# Tuning a nanobody against a DUF2750 domain-containing protein

The target, a DUF2750 domain-containing protein or one domain of it: MELQAKEIEAMSKKGSKDRYIYCIKRIVDSEQAWVLDDDGFALCGQNGSDKEVIMLWSAREYAANCAFDDWKDYKPKALSLDYLMNEFLPDLSKEQILVGIFPVPTLCDTPVVDAKDLLRDLEHICSEYF

The starting nanobody (both chains are numbered sequentially): QVQLQESGGGLVQAGGSLRLSCAASGRTSSLYLMGWFRQAPGKEREFVAAVTYLGKYIYYADSVKGRFTISRDNAKNTVFLQMNSLKPEDTAVYYCAGASFKRSSLAPSSFAYWGKGTQVTVSS

Folding the sequences together gives this model.
Amino acid sequence: MELQAKEIEAMSKKGSKDRYIYCIKRIVDSEQAWVLDDDGFALCGQNGSDKEVIMLWSAREYAANCAFDDWKDYKPKALSLDYLMNEFLPDLSKEQILVGIFPVPTLCDTPVVDAKDLLRDLEHICSEYF
Amino acid sequence: QVQLQESGGGLVQAGGSLRLSCAASGRTSSLYLMGWFRQAPGKEREFVAAVTYLGKYIYYADSVKGRFTISRDNAKNTVFLQMNSLKPEDTAVYYCAGASFKRSSLAPSSFAYWGKGTQVTVSS
Repeated sequence: MELQAKEIEAMSKKGSKDRYIYCIKRIVDSEQAWVLDDDGFALCGQNGSDKEVIMLWSAREYAANCAFDDWKDYKPKALSLDYLMNEFLPDLSKEQILVGIFPVPTLCDTPVVDAKDLLRDLEHICSEYF
Repeated sequence: QVQLQESGGGLVQAGGSLRLSCAASGRTSSLYLMGWFRQAPGKEREFVAAVTYLGKYIYYADSVKGRFTISRDNAKNTVFLQMNSLKPEDTAVYYCAGASFKRSSLAPSSFAYWGKGTQVTVSS
């Protein structure tokens, strides 16, 4: 709890791009990402767009911190890095769903990217680690 | 790539029953929402029923509630539509539809995968 609060405070002082890069590096390092699930993944709208957004976190606790209000019945679910890259992101791209990276309840500038762009960035990081 | 194939359509008298099946092939593990739409001649495609992967959420159009039952067998990658108490108004081409994600609406645009359709004709 205290480490999560200190990490969130540090993240709140970084620009949106820095939070994005941090999160995706943690996903590769841990070989998993987290979403909110209730027999279907949580989605939300984006102002000024027809596209919906799915939120992705680097750790279970960060996803769980966002399971309130409309998402109160949702639970964190792990996606393996392999599934994320080979099935999940391609499916998001096909259905034109965007990805929000590391939403924090106290911040309003969550990075949002195309699934193809996220996949490309993950492939690049994986090539550096493996 | 997901392919959907409907079966079980045909001609039936009003008050009768039919059971539609939709077999999914390919990357079927990505189909979290499966369902049925129908399109009568001269009309827009309309939602009939849908079910989530674990069956926790099940949706029906008001016009079929109490008469139709959707179910899903994930081991066979198949979704079923049991249609009872059929009326001539139920005459349409029935389309199996699938989505990897549960969208906020149940419009045709919310579904990424479609079967070719199967004809259901209900005679009076």

All structures and changes in binding described here were computed, not measured.

## Trial 1

The nanobody received p.Tyr32Arg in CDR1, with p.Thr52Ser and p.Leu54Ser in CDR2. Tyr32 had rested against target Phe41, while Thr52 and Leu54 packed against and hydrogen-bonded to target Asp39.

Predicted affinity was essentially unchanged, so the starting sequence remained the working design. Both serines hydrogen-bonded to Asp39, perhaps offsetting the lost packing. Arg32 sat near the like charge of target Lys77.

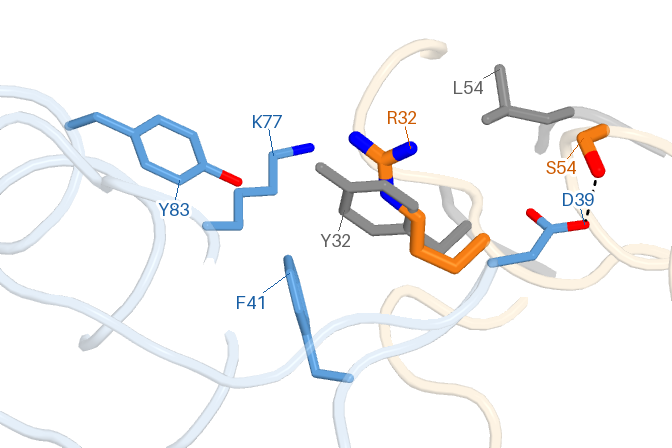
Mutations p.Tyr32Arg and p.Leu54Ser near Asp39, Phe41 and Lys77, with old side chains gray, new ones orange and target residues blue. Here and below, any dashes link polar atoms that lie close in one sampled model; only those that persist from model to model count as bonds in the text.

## Trial 2

Next came p.Lys56Ser in CDR2, plus p.Ala99Asn and p.Tyr113Asp in CDR3. Lys56 had formed a salt bridge with target Asp38, Ala99 grazed target Glu95, and Tyr113 leaned on target Lys94.

Predicted affinity decreased. Asp113 gained a salt bridge to Lys94, but Ser56 could not replace the one to Asp38. Removing a positive charge beside two aspartates may have been costly.

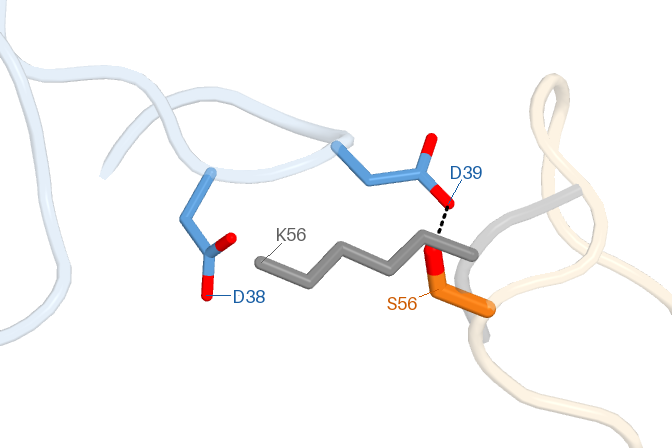
Mutation p.Lys56Ser beside target Asp38 and Asp39.

## Trial 3

The lone mutation p.Tyr57His replaced a CDR2 ring that hydrogen-bonded to target Asp38 and lay against both Asp38 and Asp39.

It was predicted to be harmful. His57 made hydrogen bonds to Asp38, but the smaller ring lost the packing, a possible cost in this background.

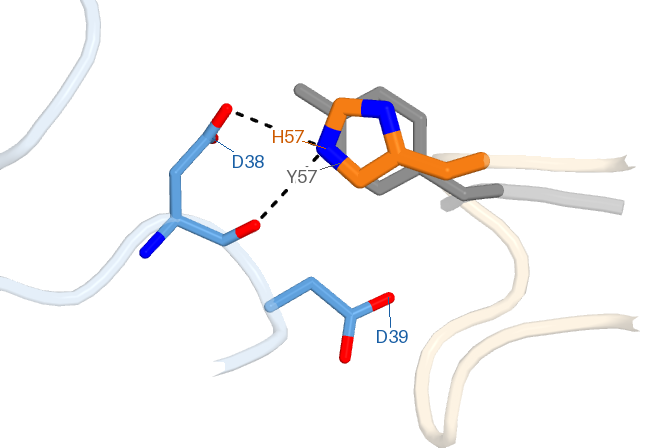
Mutation p.Tyr57His with target Asp38 and Asp39.

## Trial 4

In CDR3, p.Arg103Tyr replaced a side chain that formed a salt bridge with target Glu52, lay against target Ile97 and hydrogen-bonded to the backbone of target Glu95.

Predicted affinity fell sharply, and the complex could not be modelled reliably. The new contacts were therefore unknown, though a rigid, neutral ring seems a poor substitute for a long cation between glutamates.

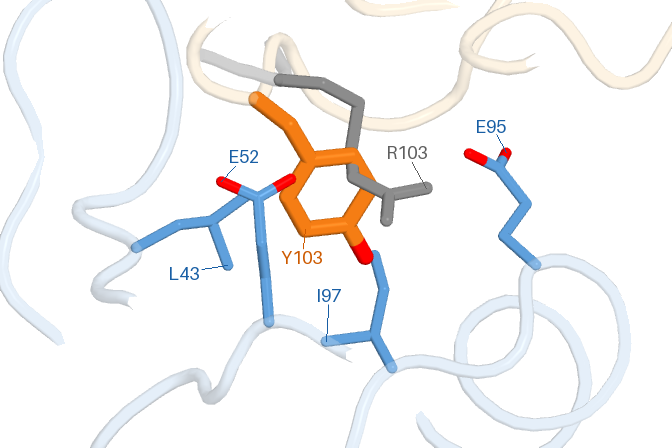
Mutation p.Arg103Tyr, overlaid on the earlier design's pose, among target Leu43, Glu52, Glu95 and Ile97.

## Trial 5

This trial combined p.Arg27His in CDR1 with p.Lys102Leu and p.Ser104His in CDR3. Arg27 had paired with target Asp91, Lys102 rested on target Gly40, and Ser104 hydrogen-bonded to target Glu52.

Predicted affinity was lower. His27 traded the salt bridge for a hydrogen bond to target Glu87, Leu102 made only glancing contacts, and His104 kept the backbone bond to Glu52. Losing two positive charges against an acidic surface was a plausible cause.

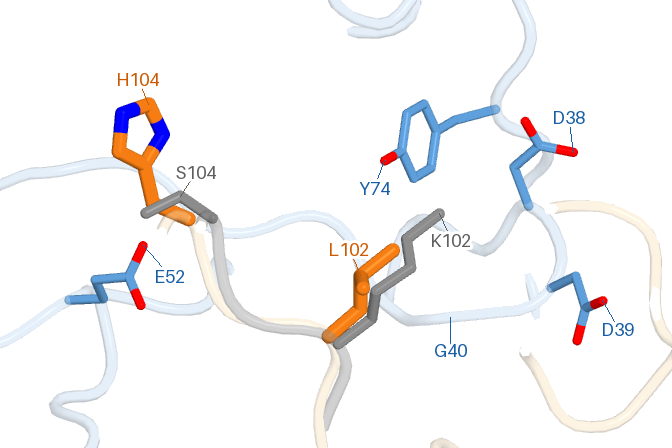
Mutations p.Lys102Leu and p.Ser104His near target Asp38, Asp39, Gly40 and Glu52.

## Trial 6

Here p.Tyr32Arg returned alongside p.Lys102Arg and p.Ser105Gln. Tyr32 had touched target Phe41 and Lys102 target Gly40, while Ser105 in CDR3 had no stable partner.

Predicted affinity increased, and this became the working design. Arg102 hydrogen-bonded to the backbone of target Asp38 and Asp39, a job suited to its multiple donors. Arg32 again neighbored target Lys77 and Gln105 found no steady partner, making Arg102 the likeliest contributor, though it was not tested alone here.

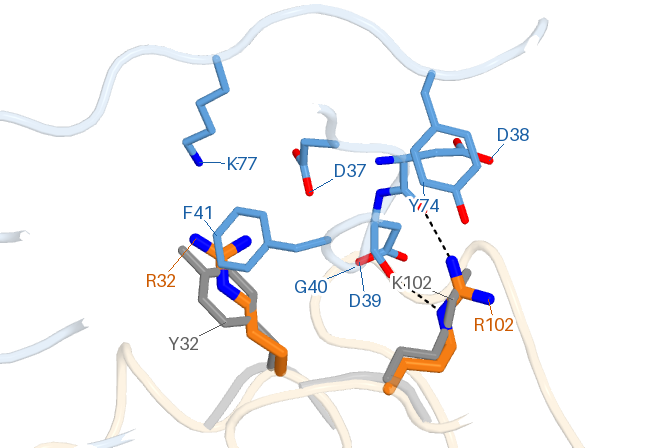
Mutations p.Lys102Arg and p.Tyr32Arg around target Asp38, Asp39, Phe41 and Lys77.

## Trial 7

The mutation p.Tyr57His was repeated in the new background, where Tyr57 still bonded to target Asp38 and lay against it and Asp39.

This time it was predicted to be harmless but brought no gain, and it was not kept. His57 retained the packing as well as hydrogen bonds to Asp38. Together with trial 3, this suggested that close fit mattered more than the ring's identity.

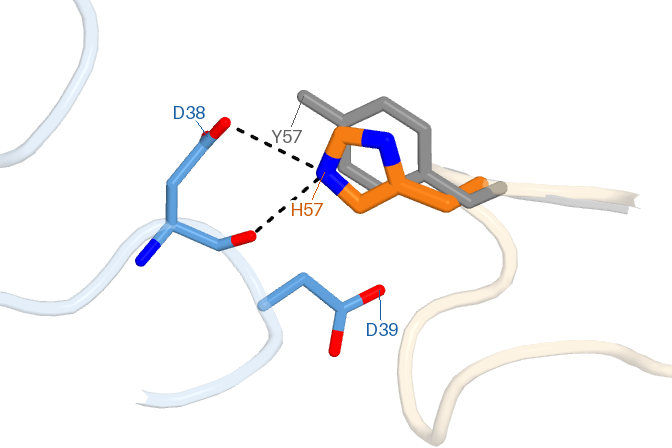
Mutation p.Tyr57His in the new background, beside target Asp38 and Asp39.

## Trial 8

The middle of CDR3 received p.Ser100Lys, p.Phe101Val and p.Arg103Lys. Ser100 had touched target Asp91 and Glu95, and Arg103 paired with target Glu52. Phe101 nestled among target Phe41, Phe88, Asp91, Leu92, Glu95 and Ile97.

Predicted affinity decreased steeply. Lys100 gained a salt bridge to Asp91, but Lys103 lost the one to Glu52, and Val101 reached neither target phenylalanine. An underfilled pocket and the broken ion pair could both have contributed.

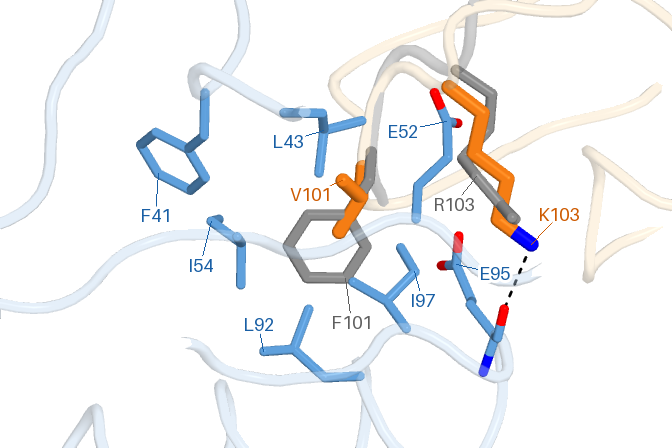
Mutations p.Phe101Val and p.Arg103Lys among target Phe41, Glu52, Leu92 and Ile97.

## Trial 9

The mutations were p.Leu54Asn, p.Lys56Tyr and p.Ser104Arg. The old residues had contacted target Asp39, Asp38 and Glu52, respectively, with Lys56 supplying a salt bridge.

The set was predicted to be harmful. Asn54 added a hydrogen bond to Asp39, but Tyr56 lost hold of Asp38. Arg104 lay against target Cys44 and Glu52 without forming a salt bridge. As in trial 2, the missing lysine was a reasonable suspect.

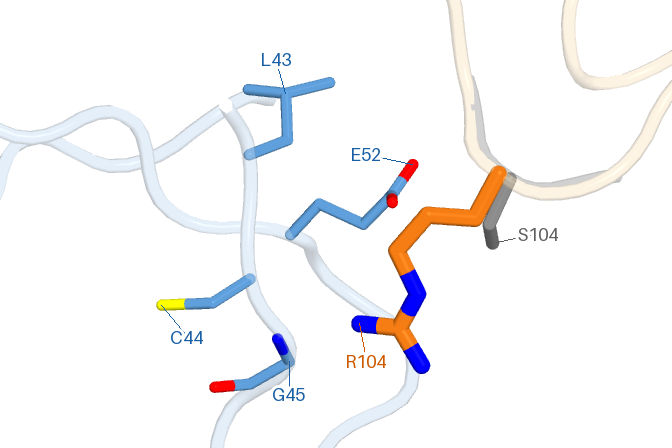
Mutation p.Ser104Arg near target Leu43, Cys44 and Glu52.

## Trial 10

This variant carried p.Ser30Asn in CDR1, p.Leu54Glu and p.Ser100Pro. Ser30 had brushed target Asp91, Leu54 lay on target Asp39, and Ser100 hydrogen-bonded to target Glu95.

Predicted affinity held about level, and the working design stayed. Glu54 kept its backbone bond to Asp39 despite their like charges. Pro100 lost the bonds to Glu95, but nanobody Arg103 gained a salt bridge there, possibly compensating.

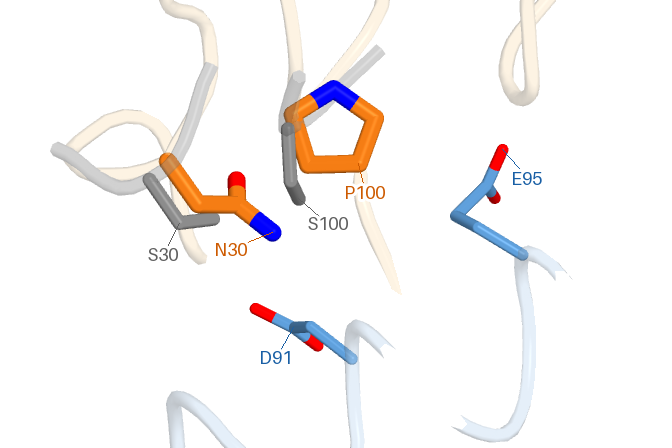
Mutations p.Ser100Pro and p.Ser30Asn near target Asp91 and Glu95.

## Trial 11

With p.Phe101Trp, a larger ring entered the pocket where Phe101 met target Phe41, Phe88, Leu92 and Ile97.

Predicted affinity was much lower. Trp101 touched the same residues, but nanobody Ser100 lost contacts with target Asp91 and Glu95, and Tyr113 left target Lys94. The extra bulk probably disturbed how the loop sat.

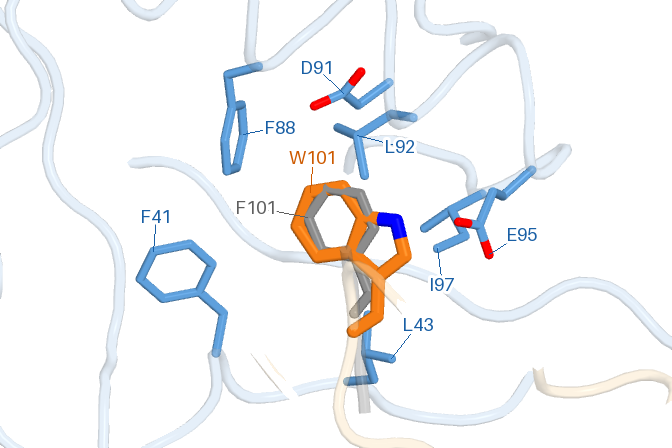
Mutation p.Phe101Trp among target Phe41, Phe88, Leu92 and Ile97.

## Trial 12

In CDR2, p.Tyr53Lys changed a residue whose only contact was a backbone hydrogen bond to target Asp39.

The mutation was predicted to be helpful and joined the working design. Lys53 made the same single bond, so contacts did not explain the gain. Longer-range attraction to the acidic loop was one possibility.

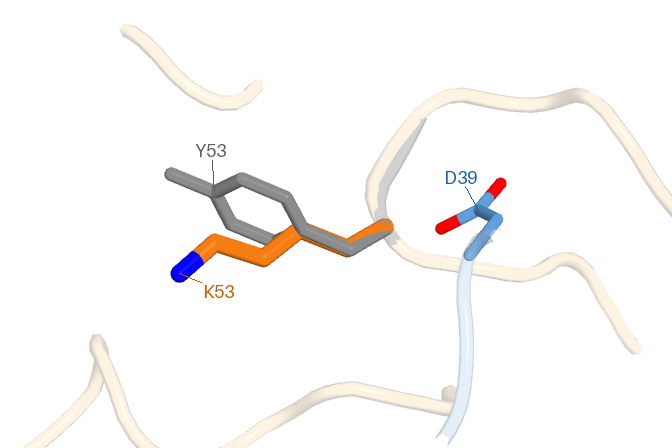
Mutation p.Tyr53Lys beside target Asp39.

## Trial 13

Two CDR3 serine exchanges followed, p.Ala99Ser and p.Ser104Ile. Ala99 had only skimmed target Glu95, while Ser104 bonded to target Glu52 through both backbone and side chain.

Predicted affinity was higher, and both were carried forward. Ser99 hydrogen-bonded to Glu95, and Ile104 kept the backbone bond while packing against target Leu43, Cys44 and Glu52. Nearby, nanobody Gln105 reached the backbone of target Asp50 and Arg103 paired with Glu95, although some other hydrogen bonds disappeared. Either the new nonpolar contact or the rearranged polar network could have helped.

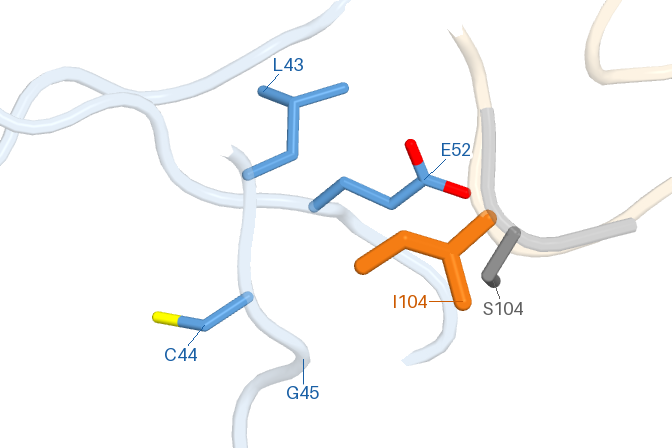
Mutation p.Ser104Ile against target Leu43, Cys44 and Glu52.

## Trial 14

Next were p.Leu54Gly, p.Arg102His and p.Ile104Val. Leu54 had packed against target Asp39 and Ile104 against target Leu43, Cys44 and Glu52. Arg102 now bonded to target Tyr74 and the Asp38 backbone.

A large decrease in predicted affinity followed. Gly54 lost its packing, Val104 no longer reached Cys44, and His102 exchanged both bonds for one to the Asp39 backbone. Shortening three side chains probably loosened the fit.

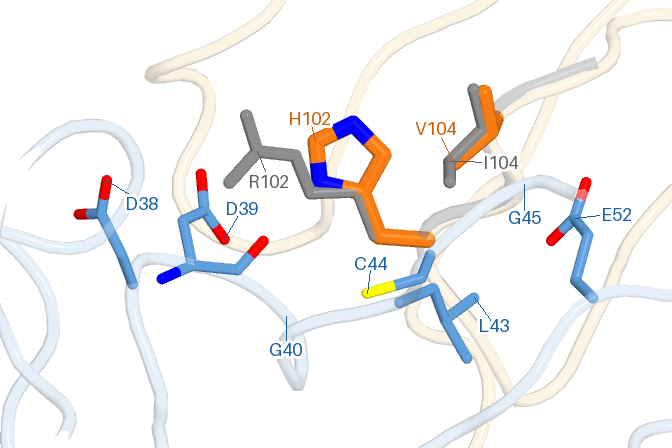
Mutations p.Arg102His and p.Ile104Val near target Asp38, Gly40, Leu43 and Cys44.

## Trial 15

This trial paired p.Tyr57Lys with p.Arg102Phe. Tyr57 had lain across target Asp38 and Asp39, and Arg102 bridged target Asp38 and Tyr74.

Predicted affinity decreased. Lys57 bonded to Tyr74 and the Asp38 backbone but left Asp39, while Phe102 merely rested on target Gly40. A lysine nearby apparently could not make up for the lost contacts.

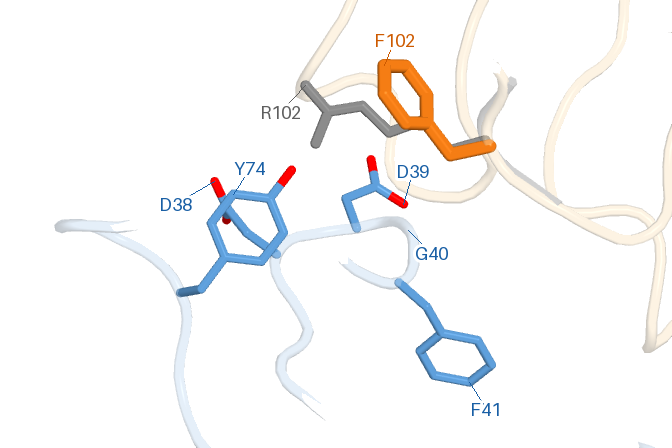
Mutation p.Arg102Phe near target Asp38, Gly40 and Tyr74.

## Trial 16

The mutations p.Ser30Trp and p.Arg103Pro replaced a serine at the fringe of target Asp91 and an arginine paired with target Glu52 and Glu95.

Together they were predicted to be very harmful. Trp30 found target Tyr83, but Pro103 made only faint contacts. Losing both salt bridges was the likely cause, consistent with the other replacements of Arg103.

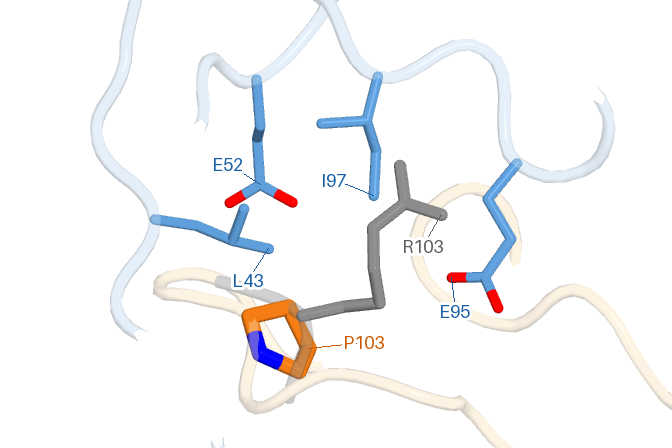
Mutation p.Arg103Pro among target Leu43, Glu52, Glu95 and Ile97.

## Trial 17

This variant combined p.Lys56Leu, p.Arg102Tyr and p.Tyr113Trp. Lys56 and Arg102 had both held target Asp38, while Tyr113 lay against target Lys94.

Predicted affinity was far lower, with no trustworthy binding arrangement from which to read contacts. Removing two cations from the acidic loop may have been responsible.

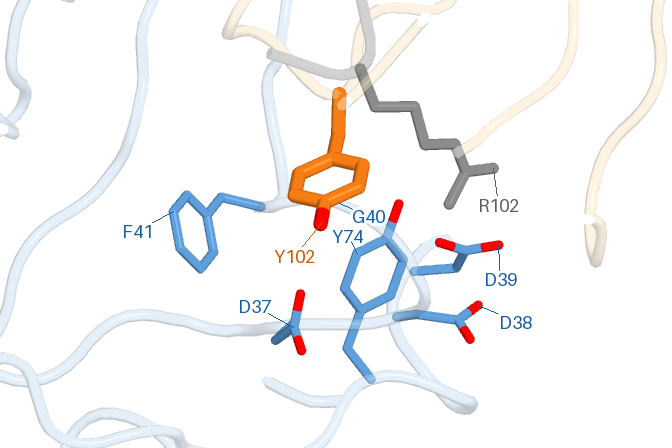
Mutation p.Arg102Tyr, overlaid on the earlier design's pose, near target Asp38, Gly40 and Tyr74.

## Trial 18

On its own, p.Arg102Gln replaced the side chain that rested on target Gly40 and bonded to target Tyr74 and the Asp38 backbone.

Predicted affinity went down. Gln102 kept only the Gly40 contact, suggesting that polarity alone could not replace arginine's reach and charge.

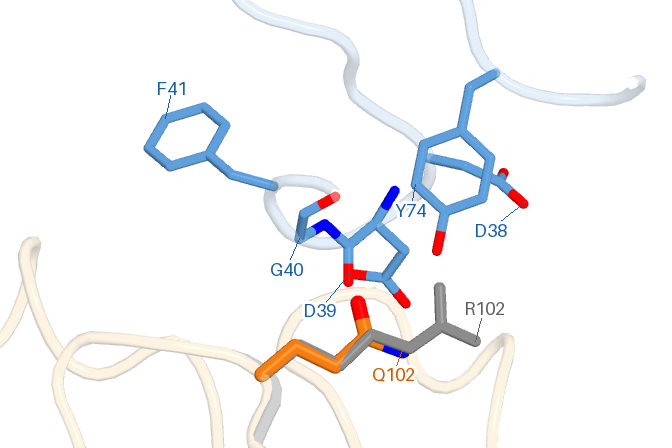
Mutation p.Arg102Gln near target Asp38, Gly40 and Tyr74.

## The final design

The best design emerged from trial 13 and carried p.Tyr32Arg, p.Tyr53Lys, p.Ala99Ser, p.Lys102Arg, p.Ser104Ile and p.Ser105Gln. Its interface was modelled confidently, and its predicted affinity was much higher than at the start.

Final sequence: QVQLQESGGGLVQAGGSLRLSCAASGRTSSLRLMGWFRQAPGKEREFVAAVTKLGKYIYYADSVKGRFTISRDNAKNTVFLQMNSLKPEDTAVYYCAGSSFRRIQLAPSSFAYWGKGTQVTVSS

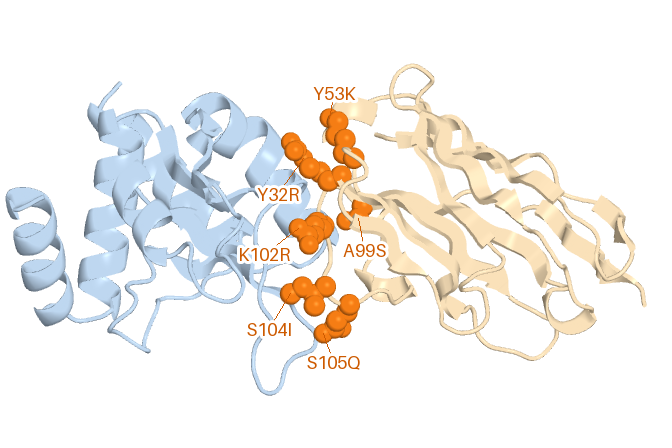
The final complex, with the target pale blue, the nanobody pale orange and the mutated side chains as orange spheres.

## What this target wants

The predictions favored a closely fitted aromatic anchor surrounded by well-placed positive charges. Nanobody Phe101 filled the pocket formed by target Phe41, Phe88, Leu92 and Ile97. Arg103 paired with target Glu52 and Glu95, and Arg102 reached target Tyr74 and the Asp38 backbone. In CDR2, backbone hydrogen bonds gripped target Asp39, Lys56 paired with Asp38, and lysine was preferred to tyrosine at 53.

Isoleucine at 104, against target Leu43 and Cys44, and serine at 99, bonded to target Glu95, were favored as a pair. Nanobody position 54 appeared more forgiving, accepting serine or glutamate in combined mutations.

The predictions argued against enlarging or shrinking Phe101, replacing either CDR3 arginine, or removing the charge at 56, although several of these changes were tested only in combination. Added positive charge was no guarantee, since variants with Lys57, Lys100 or Arg104 all had lower predicted affinity when established contacts were lost alongside.